The binder covers a largely helical surface of an Arc family DNA-binding protein from Acinetobacter. The site runs from a short, polar loop and the charged helix that follows it to a long C-terminal helix in which glutamines are interspersed with hydrophobic side chains.

Target sequence: MGRNLADVEYKMRMTQDLKEKIVTSAKEHNRSMNADIVARLEESFEKDDAAEFDKGFVLQVIESQQDQINQLQKMIQDLMTQLRGSKE

The starting design is a helical minibinder of 94 residues: SRPALLRAIFRTIRATIRNQIRKRQLTIIIVRLFAARAETRSRIFEAGGKDPELAARLGRILRALDRNIRANAATSRRIDALLARLQRQLDELQ

Backbone model:
Amino acid sequence: MGRNLADVEYKMRMTQDLKEKIVTSAKEHNRSMNADIVARLEESFEKDDAAEFDKGFVLQVIESQQDQINQLQKMIQDLMTQLRGSKE
Amino acid sequence: SRPALLRAIFRTIRATIRNQIRKRQLTIIIVRLFAARAETRSRIFEAGGKDPELAARLGRILRALDRNIRANAATSRRIDALLARLQRQLDELQ
């Protein structure tokens, strides 16, 4: 993929061991070192977003929302009873 | 009158219920969209340059997922504003 004109550049330093890992990964994925680094960083930030959506926490939020709806529905039933009783 | 007050409270709570149900539906949709986006990006990462046609198809899916996430998040913020207004209305009636 060609370079995007909006892209910015940054020189980075790394250990030789890390460079060798990136070269190997880039070759395995048939892409440049730069493309492999960018892809890995983008995936790393995606994992951060996924961590914020902890499945256990999200399920508790959904359950709490259902509990709130259930409580409001009970309040509606009570109000309907009061309104019916007020029609004399 | 008490019956008129109770009817006003009833209407406010009914509107709150509708919006809470919609909010819950949006929460579920957004979670599923984030999961689908994460899987799609992982597949693009693994494809690399080995399968450009697959990567292009996945790229179109990724863009569609991003658009849907933004639209659902915007709706969720609007519903939050509506729920806040409904709560103020309920507080004023009590």

All structures and binding outcomes described here are predicted, and none is measured. Each round mutates the template, meaning the best binder so far, and is judged against it.

Round 1 changes glutamine 20 to leucine in the binder's first helix. The starting design cannot be placed reliably on the target, so the glutamine has no assignable contacts. Under this mutation, the interface is predicted to become stronger, and the variant becomes the template. Leu20 rests against target Ile69, a hydrophobic pairing that may help settle the binder at this stage.

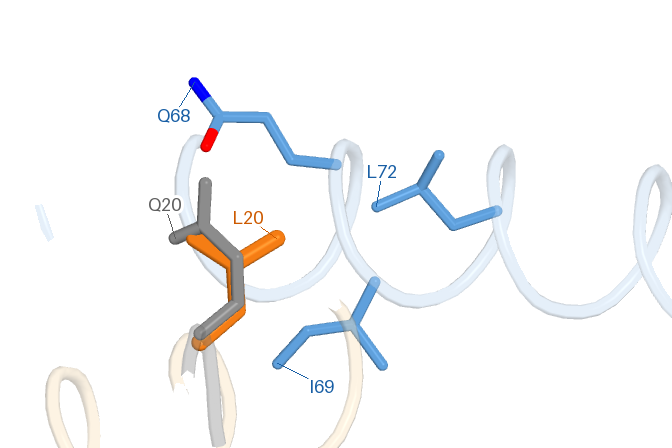
Glutamine 20 to leucine, with the old side chain in gray, the new one in orange and target Gln68, Ile69 and Leu72 in blue. Throughout, dashed lines are the polar contacts of just the one model drawn; the description keeps to bonds found in a majority of the models.

Round 2 changes arginine 24 to isoleucine, one turn further along. The arginine lies against target Ile62, Gln65 and Gln66, hydrogen bonding to Gln66. In this variant, the modelled interaction is greatly weakened. No reliable binding mode remains, plausibly because isoleucine has neither arginine's reach nor its hydrogen bond donors.

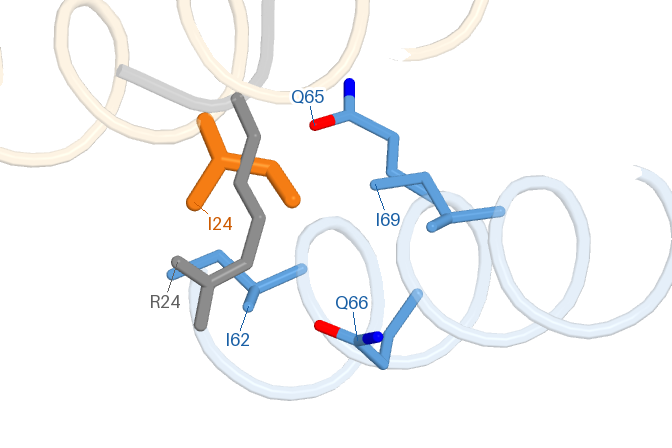
Arginine 24 to isoleucine, beside target Ile62, Gln65, Gln66 and Ile69.

Round 3 changes serine 42 to glutamate, late in the first helix, where the serine grazes target Glu43. Incorporating glutamate is expected to reduce affinity. The binder's placement becomes uncertain, and repulsion between the two carboxylates is a likely cause.

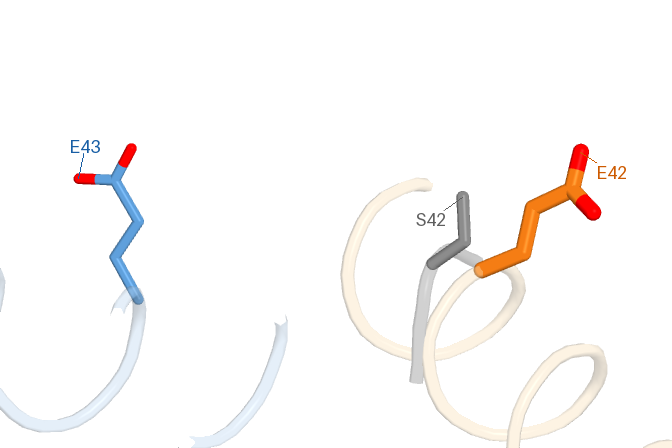
Serine 42 to glutamate, beside target Glu43.

Round 4 combines arginine 24 to isoleucine with serine 42 to glutamate, altering the contacts around target Gln66 and Glu43 together. The computed verdict is a large loss. The binder again lacks a dependable position, with no sign that either mutation compensates for the other.

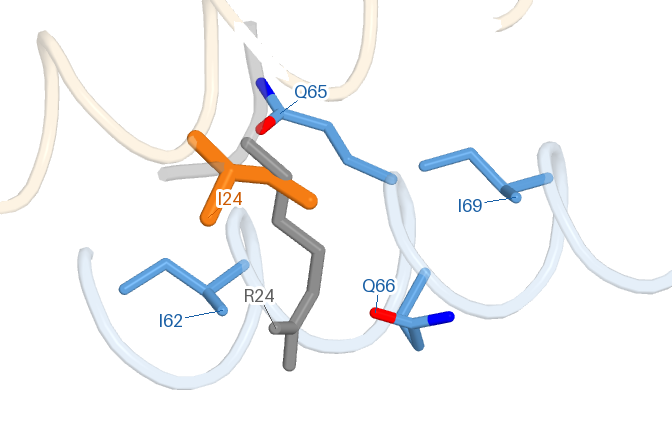
Arginine 24 to isoleucine in the double mutant, with target Ile62, Gln65, Gln66 and Ile69.

Round 5 changes phenylalanine 34 to tyrosine, at a first-helix position that touches target Phe53. Relative to the template, the variant is predicted to bind about the same, and it is not adopted. Tyr34 still meets Phe53, suggesting that the added hydroxyl is tolerated, although binder Phe10 loses contact with target Leu83.

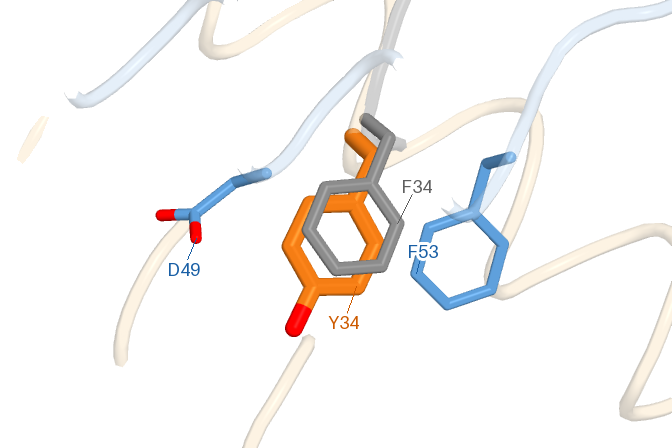
Phenylalanine 34 to tyrosine, near target Asp49 and Phe53.

Round 6 changes leucine 6 to phenylalanine and phenylalanine 45 to aspartate, at opposite ends of the first helix. Leu6 touches target Leu83, while Phe45 nestles among target His29, Arg31, Ala39, Arg40 and Glu43, with a backbone hydrogen bond to Arg31. Carrying both mutations, the modelled complex appears far less stable than the template, and its arrangement is no longer defined. Replacing a well-packed ring with a small acid near Glu43 is probably costly, but crowding at position 6 could contribute.

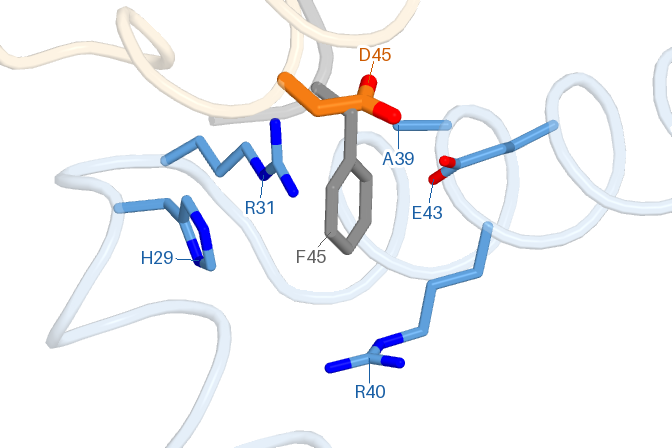
Phenylalanine 45 to aspartate, superimposed on the template's pose, with target His29, Arg31, Ala39, Arg40 and Glu43.

Round 7 changes isoleucine 13 to methionine and lysine 50 to leucine. Ile13, in the first helix, contacts target Leu72 and Ile76; Lys50, in a loop, lies against target Glu28 and His29 and hydrogen bonds to the Glu28 backbone. Under these mutations, the interface is predicted to weaken. The binder cannot be docked with confidence. Leucine cannot supply lysine's hydrogen bond, and flexible methionine may pack less snugly, but the two effects are not separated.

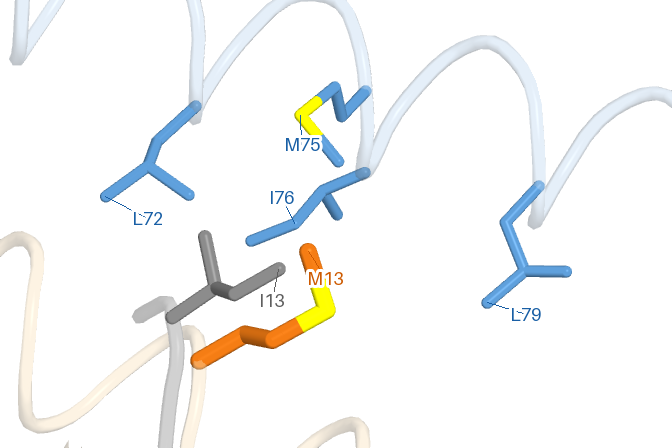
Isoleucine 13 to methionine, with target Leu72, Met75, Ile76 and Leu79.

Round 8 changes alanine 38 to glutamine in the first helix, where the alanine touches target Glu46 and shares a backbone hydrogen bond with it. In this variant, the predicted interaction is preserved, and the template stays. Gln38 only brushes target Glu46, Lys47 and Ala50, so the longer side chain seems to find no firm partner.

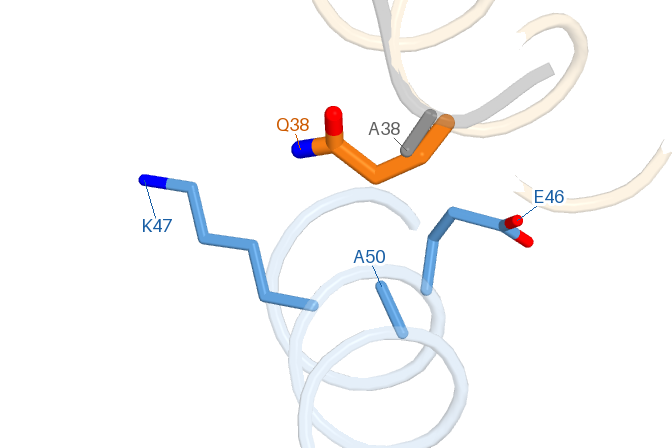
Alanine 38 to glutamine, near target Glu46, Lys47 and Ala50.

Round 9 changes isoleucine 17 to tyrosine, at a first-helix position contacting target Leu72, Gln73 and Ile76. Incorporating tyrosine is expected to boost affinity, and it joins Leu20 in the template. Tyr17 keeps those neighbours and also reaches target Ile69, probably because its ring spans more of the helix face. Binder Leu20 gains contact with target Gln68, while binder Ile13 parts from target Leu72.

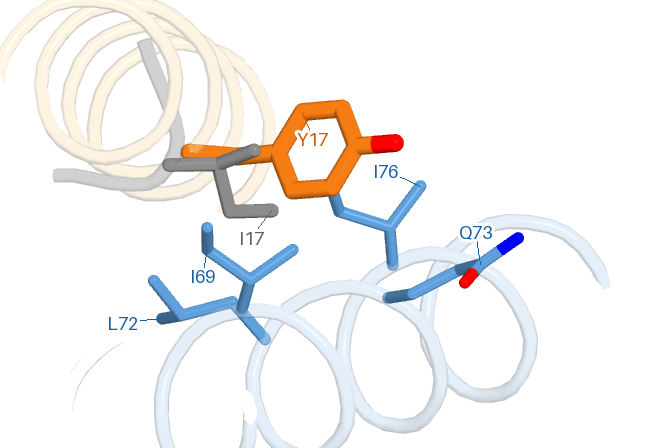
Isoleucine 17 to tyrosine, with target Ile69, Leu72, Gln73 and Ile76.

Round 10 changes leucine 6 to valine and lysine 50 to serine. Leu6 meets target Leu83, and Lys50 leans on target Glu28 and His29. The computed verdict is a loss. Val6 still reaches Leu83, but Ser50 only skims target His29 and Asn30, and binder Arg2 loses its hydrogen bond to target Gln82. Shortening either side chain may loosen one end of the interface.

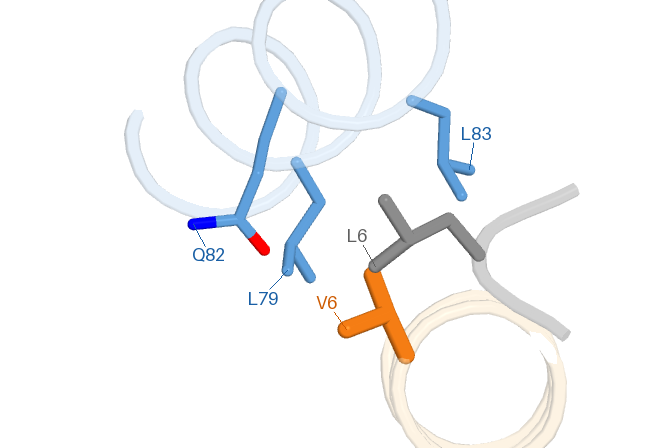
Leucine 6 to valine, with target Leu79, Gln82 and Leu83.

Round 11 repeats phenylalanine 34 to tyrosine on the Tyr17 template, where the phenylalanine still touches target Phe53. Relative to this template, predicted binding is about the same, and the mutation is not kept. Tyr34 now makes no persistent target contact, suggesting that the Phe53 pairing contributes little in this pose.

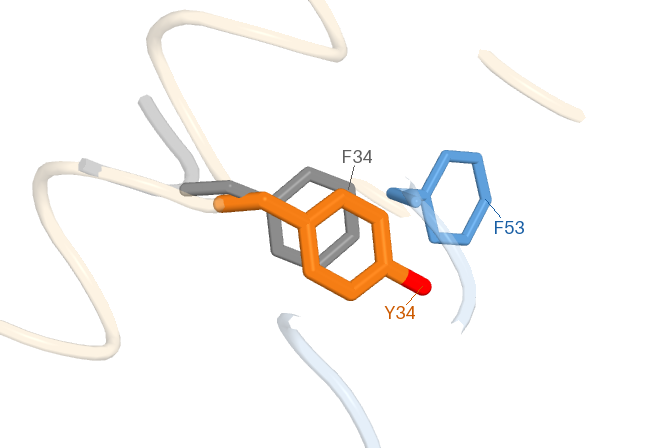
Phenylalanine 34 to tyrosine, near target Phe53.

Round 12 changes isoleucine 21 to alanine and phenylalanine 34 to valine, first-helix residues that contact target Ile69 and Phe53, respectively. Carrying both, the modelled complex appears less stable than the template. Neither smaller residue stays in touch with the target; binder Arg2 also loses its hydrogen bond to target Gln82, and binder Tyr17 leaves target Gln73. Reduced hydrophobic packing is the likely cause, though each mutation's share is unknown.

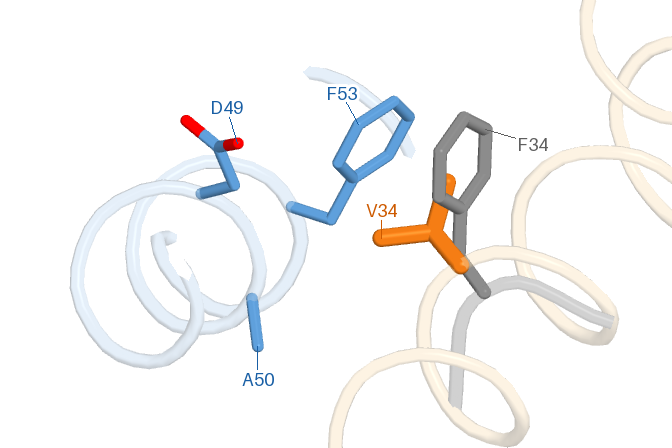
Phenylalanine 34 to valine, with target Asp49, Ala50 and Phe53.

Round 13 changes arginine 24 to lysine and serine 42 to threonine. In this template, Arg24 contacts target Ile62, Gln65, Gln66 and Ile69 and hydrogen bonds to Gln66, while Ser42 hydrogen bonds to target Glu43. Under these mutations, the interface is predicted to become weaker. Both hydrogen bonds survive, but Lys24 no longer packs against Gln66. Lysine's narrower tip may cover this surface less well, although threonine's branching could also matter.

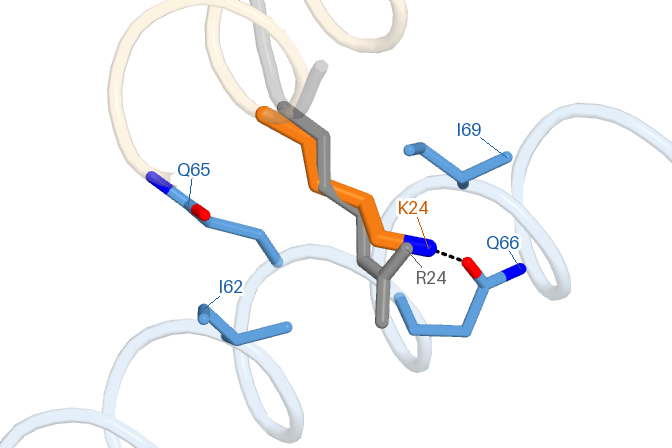
Arginine 24 to lysine in the Thr42 variant, with target Ile62, Gln65, Gln66 and Ile69.

Round 14 pairs arginine 24 to lysine with glutamate 46 to leucine. Arg24 has the same partners as before, and Glu46, near the end of the first helix, lightly touches target His29. In this variant, the computed interaction is weakened. Lys24 keeps its hydrogen bond but loses packing against target Ile62 and Gln66, while Leu46 makes a backbone hydrogen bond to His29. Binder Phe10 and Ile28 separate from target Ile76 and Ile62, respectively. Lysine features in this loss and the previous one, which implicates it without isolating it.

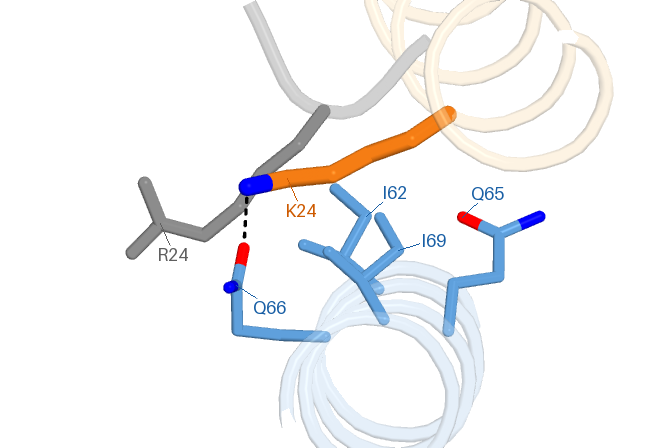
Arginine 24 to lysine in the Leu46 variant, with target Ile62, Gln65, Gln66 and Ile69.

Round 15 changes arginine 24 to tyrosine, again at the target patch formed by Ile62, Gln65, Gln66 and Ile69. Incorporating tyrosine is expected to reduce affinity sharply. No trustworthy pose emerges, perhaps because a rigid ring cannot reproduce arginine's combination of flexible packing and hydrogen bonding.

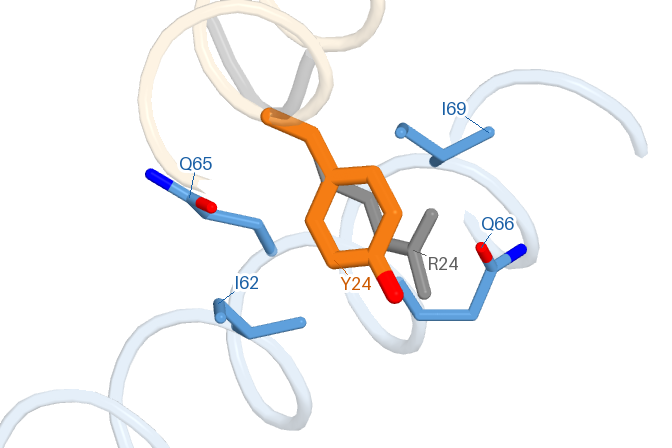
Arginine 24 to tyrosine, superimposed on the template's pose, with target Ile62, Gln65, Gln66 and Ile69.

Round 16 changes leucine 20 to methionine and lysine 23 to serine, midway along the first helix. Leu20 contacts target Gln68 and Ile69, whereas Lys23 scarcely reaches target Gln65. The computed verdict is a large gain, and both mutations enter the template. Met20 extends the packing to target Leu72, and Ser23 hydrogen bonds to Gln65 through both backbone and side chain.

The pose also shifts. Binder Arg24 gains a hydrogen bond to target Gln65, and binder Phe34 settles against target Asp54 and Phe57. In exchange, binder Arg2 loses its hydrogen bond to target Gln82, and binder Arg7 and Phe10 lose packing against target Leu83 and Ile76, respectively. The small serine may let the helices fit together more closely, but this round cannot apportion the gain.

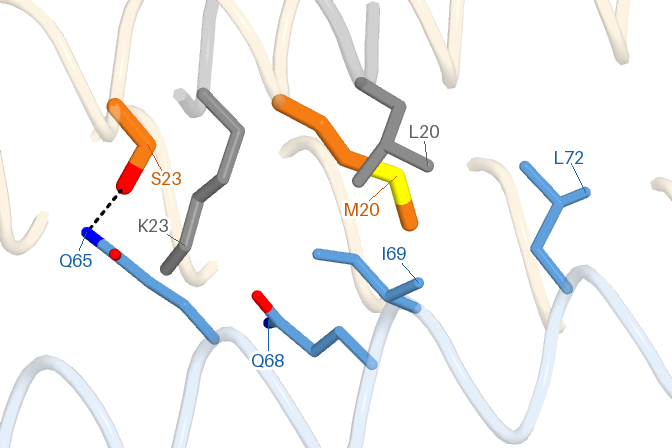
Leucine 20 to methionine and lysine 23 to serine, with the old binder superimposed on the new pose, beside target Gln65, Gln68, Ile69 and Leu72.

Round 17 changes glutamine 87 to valine in the second helix, where the glutamine lies against target Met75. Relative to the template, the variant is predicted to bind far worse. Its position on the target is unresolved. Valine is shorter and less favorable in a helix, which may matter, but the Met75 contact alone does not explain so large an effect.

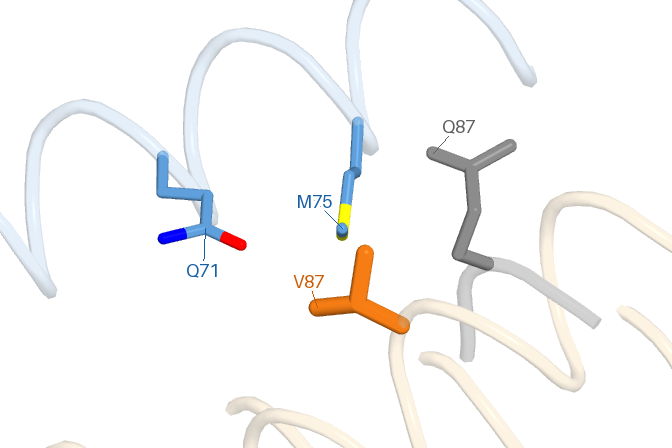
Glutamine 87 to valine, superimposed on the template's pose, with target Gln71 and Met75.

Round 18 changes methionine 20 to glutamine, restoring the starting residue where methionine contacts target Gln68, Ile69 and Leu72. Carrying glutamine, the modelled complex appears about as stable as the template, which keeps Met20. Gln20 touches Ile69 and hydrogen bonds to the Gln68 backbone, possibly offsetting the lost packing. A hydrophobic residue here thus seems dispensable once Tyr17 and Ser23 are present, which points indirectly to Ser23 in the gain of round 16.

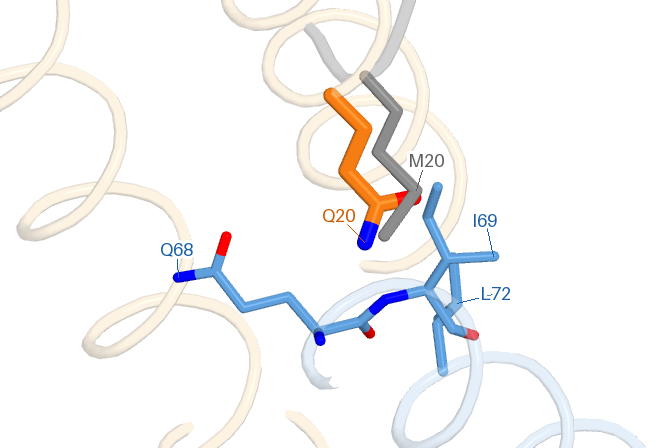
Methionine 20 to glutamine, with target Gln68, Ile69 and Leu72.

Round 19 changes arginine 2 to glycine at the start of the first helix, where the arginine makes only glancing contact with target Ser86. Under this mutation, the interface is predicted to become much weaker. Gly2 has no lasting target contact, and the pose shifts: binder Arg24 loses its hydrogen bond to target Gln65, and binder Glu46 loses both its backbone hydrogen bond to target His29 and its salt bridge with target Arg40. Glycine may fray the helix, but the local contacts do not account for these distant changes.

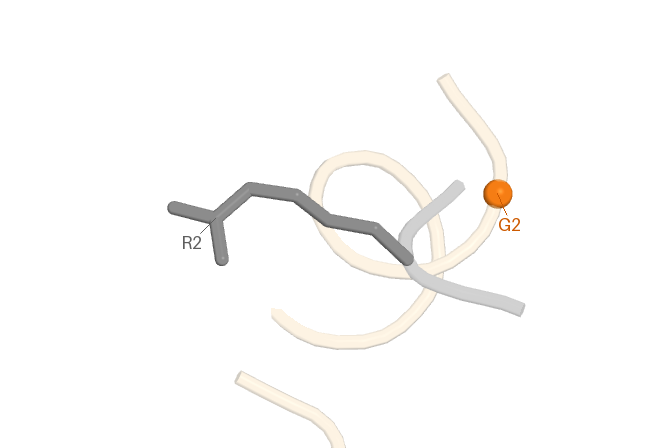
Arginine 2 to glycine, with the old binder superimposed on the new pose and no target residue near enough to draw.

The best design overall comes from round 16 and carries isoleucine 17 to tyrosine, glutamine 20 to methionine and lysine 23 to serine. It has a confidently modelled interface and is predicted to bind far better than the starting design.

Final sequence: SRPALLRAIFRTIRATYRNMIRSRQLTIIIVRLFAARAETRSRIFEAGGKDPELAARLGRILRALDRNIRANAATSRRIDALLARLQRQLDELQ

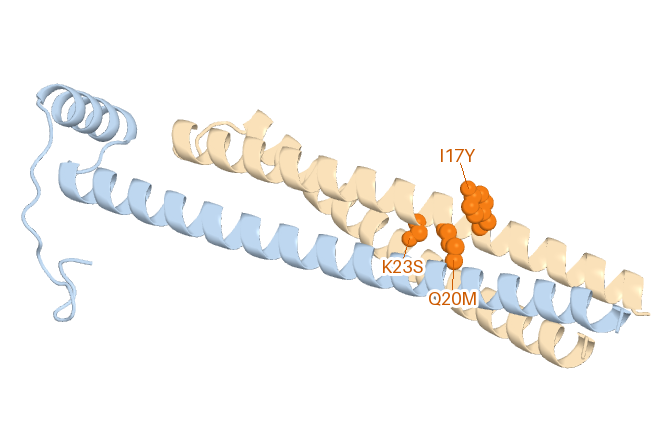
The final complex, with the target in pale blue, the binder in pale orange and the side chains that differ from the start as orange spheres.

The predictions favor a binder that covers the hydrophobic stripe of the target's C-terminal helix with both of its own helices. From the first, Leu6, Ile9, Phe10, Ile13, Thr16 and Met20 collectively meet target Ile69, Leu72, Ile76, Leu79 and Leu83. From the second, binder Leu83, Leu86, Gln87 and Leu90 surround target Met75. Tyrosine is favored over isoleucine at binder position 17, although it is not among the steady contacts of the final pose, and position 20 accepts methionine or glutamine in the final background.

The target's glutamines are best matched with polar partners: a small serine at binder position 23, together with Arg24 and Thr27, for target Gln65, and binder Ser76 and Asp80 for target Gln68. Further along, the models place aromatic rings at binder position 34, against target Phe57 and Val58, and at position 45, against target Ala39, Arg40 and Glu43. Binder Arg37 and Glu46 form salt bridges with target Asp54 and Arg40, respectively, and the small, neutral binder Ser42 hydrogen bonds to target Lys47.

Within the binder, the predictions disfavor replacing Arg24 and introducing glutamate at position 42, valine at 87 or glycine at 2. On the weaker evidence of paired mutations, they also disfavor aspartate at 45, smaller side chains at 6, 21 and 34, and the removal of Lys50. Even a residue with little direct contact, such as Arg2, may be needed to maintain the predicted interface.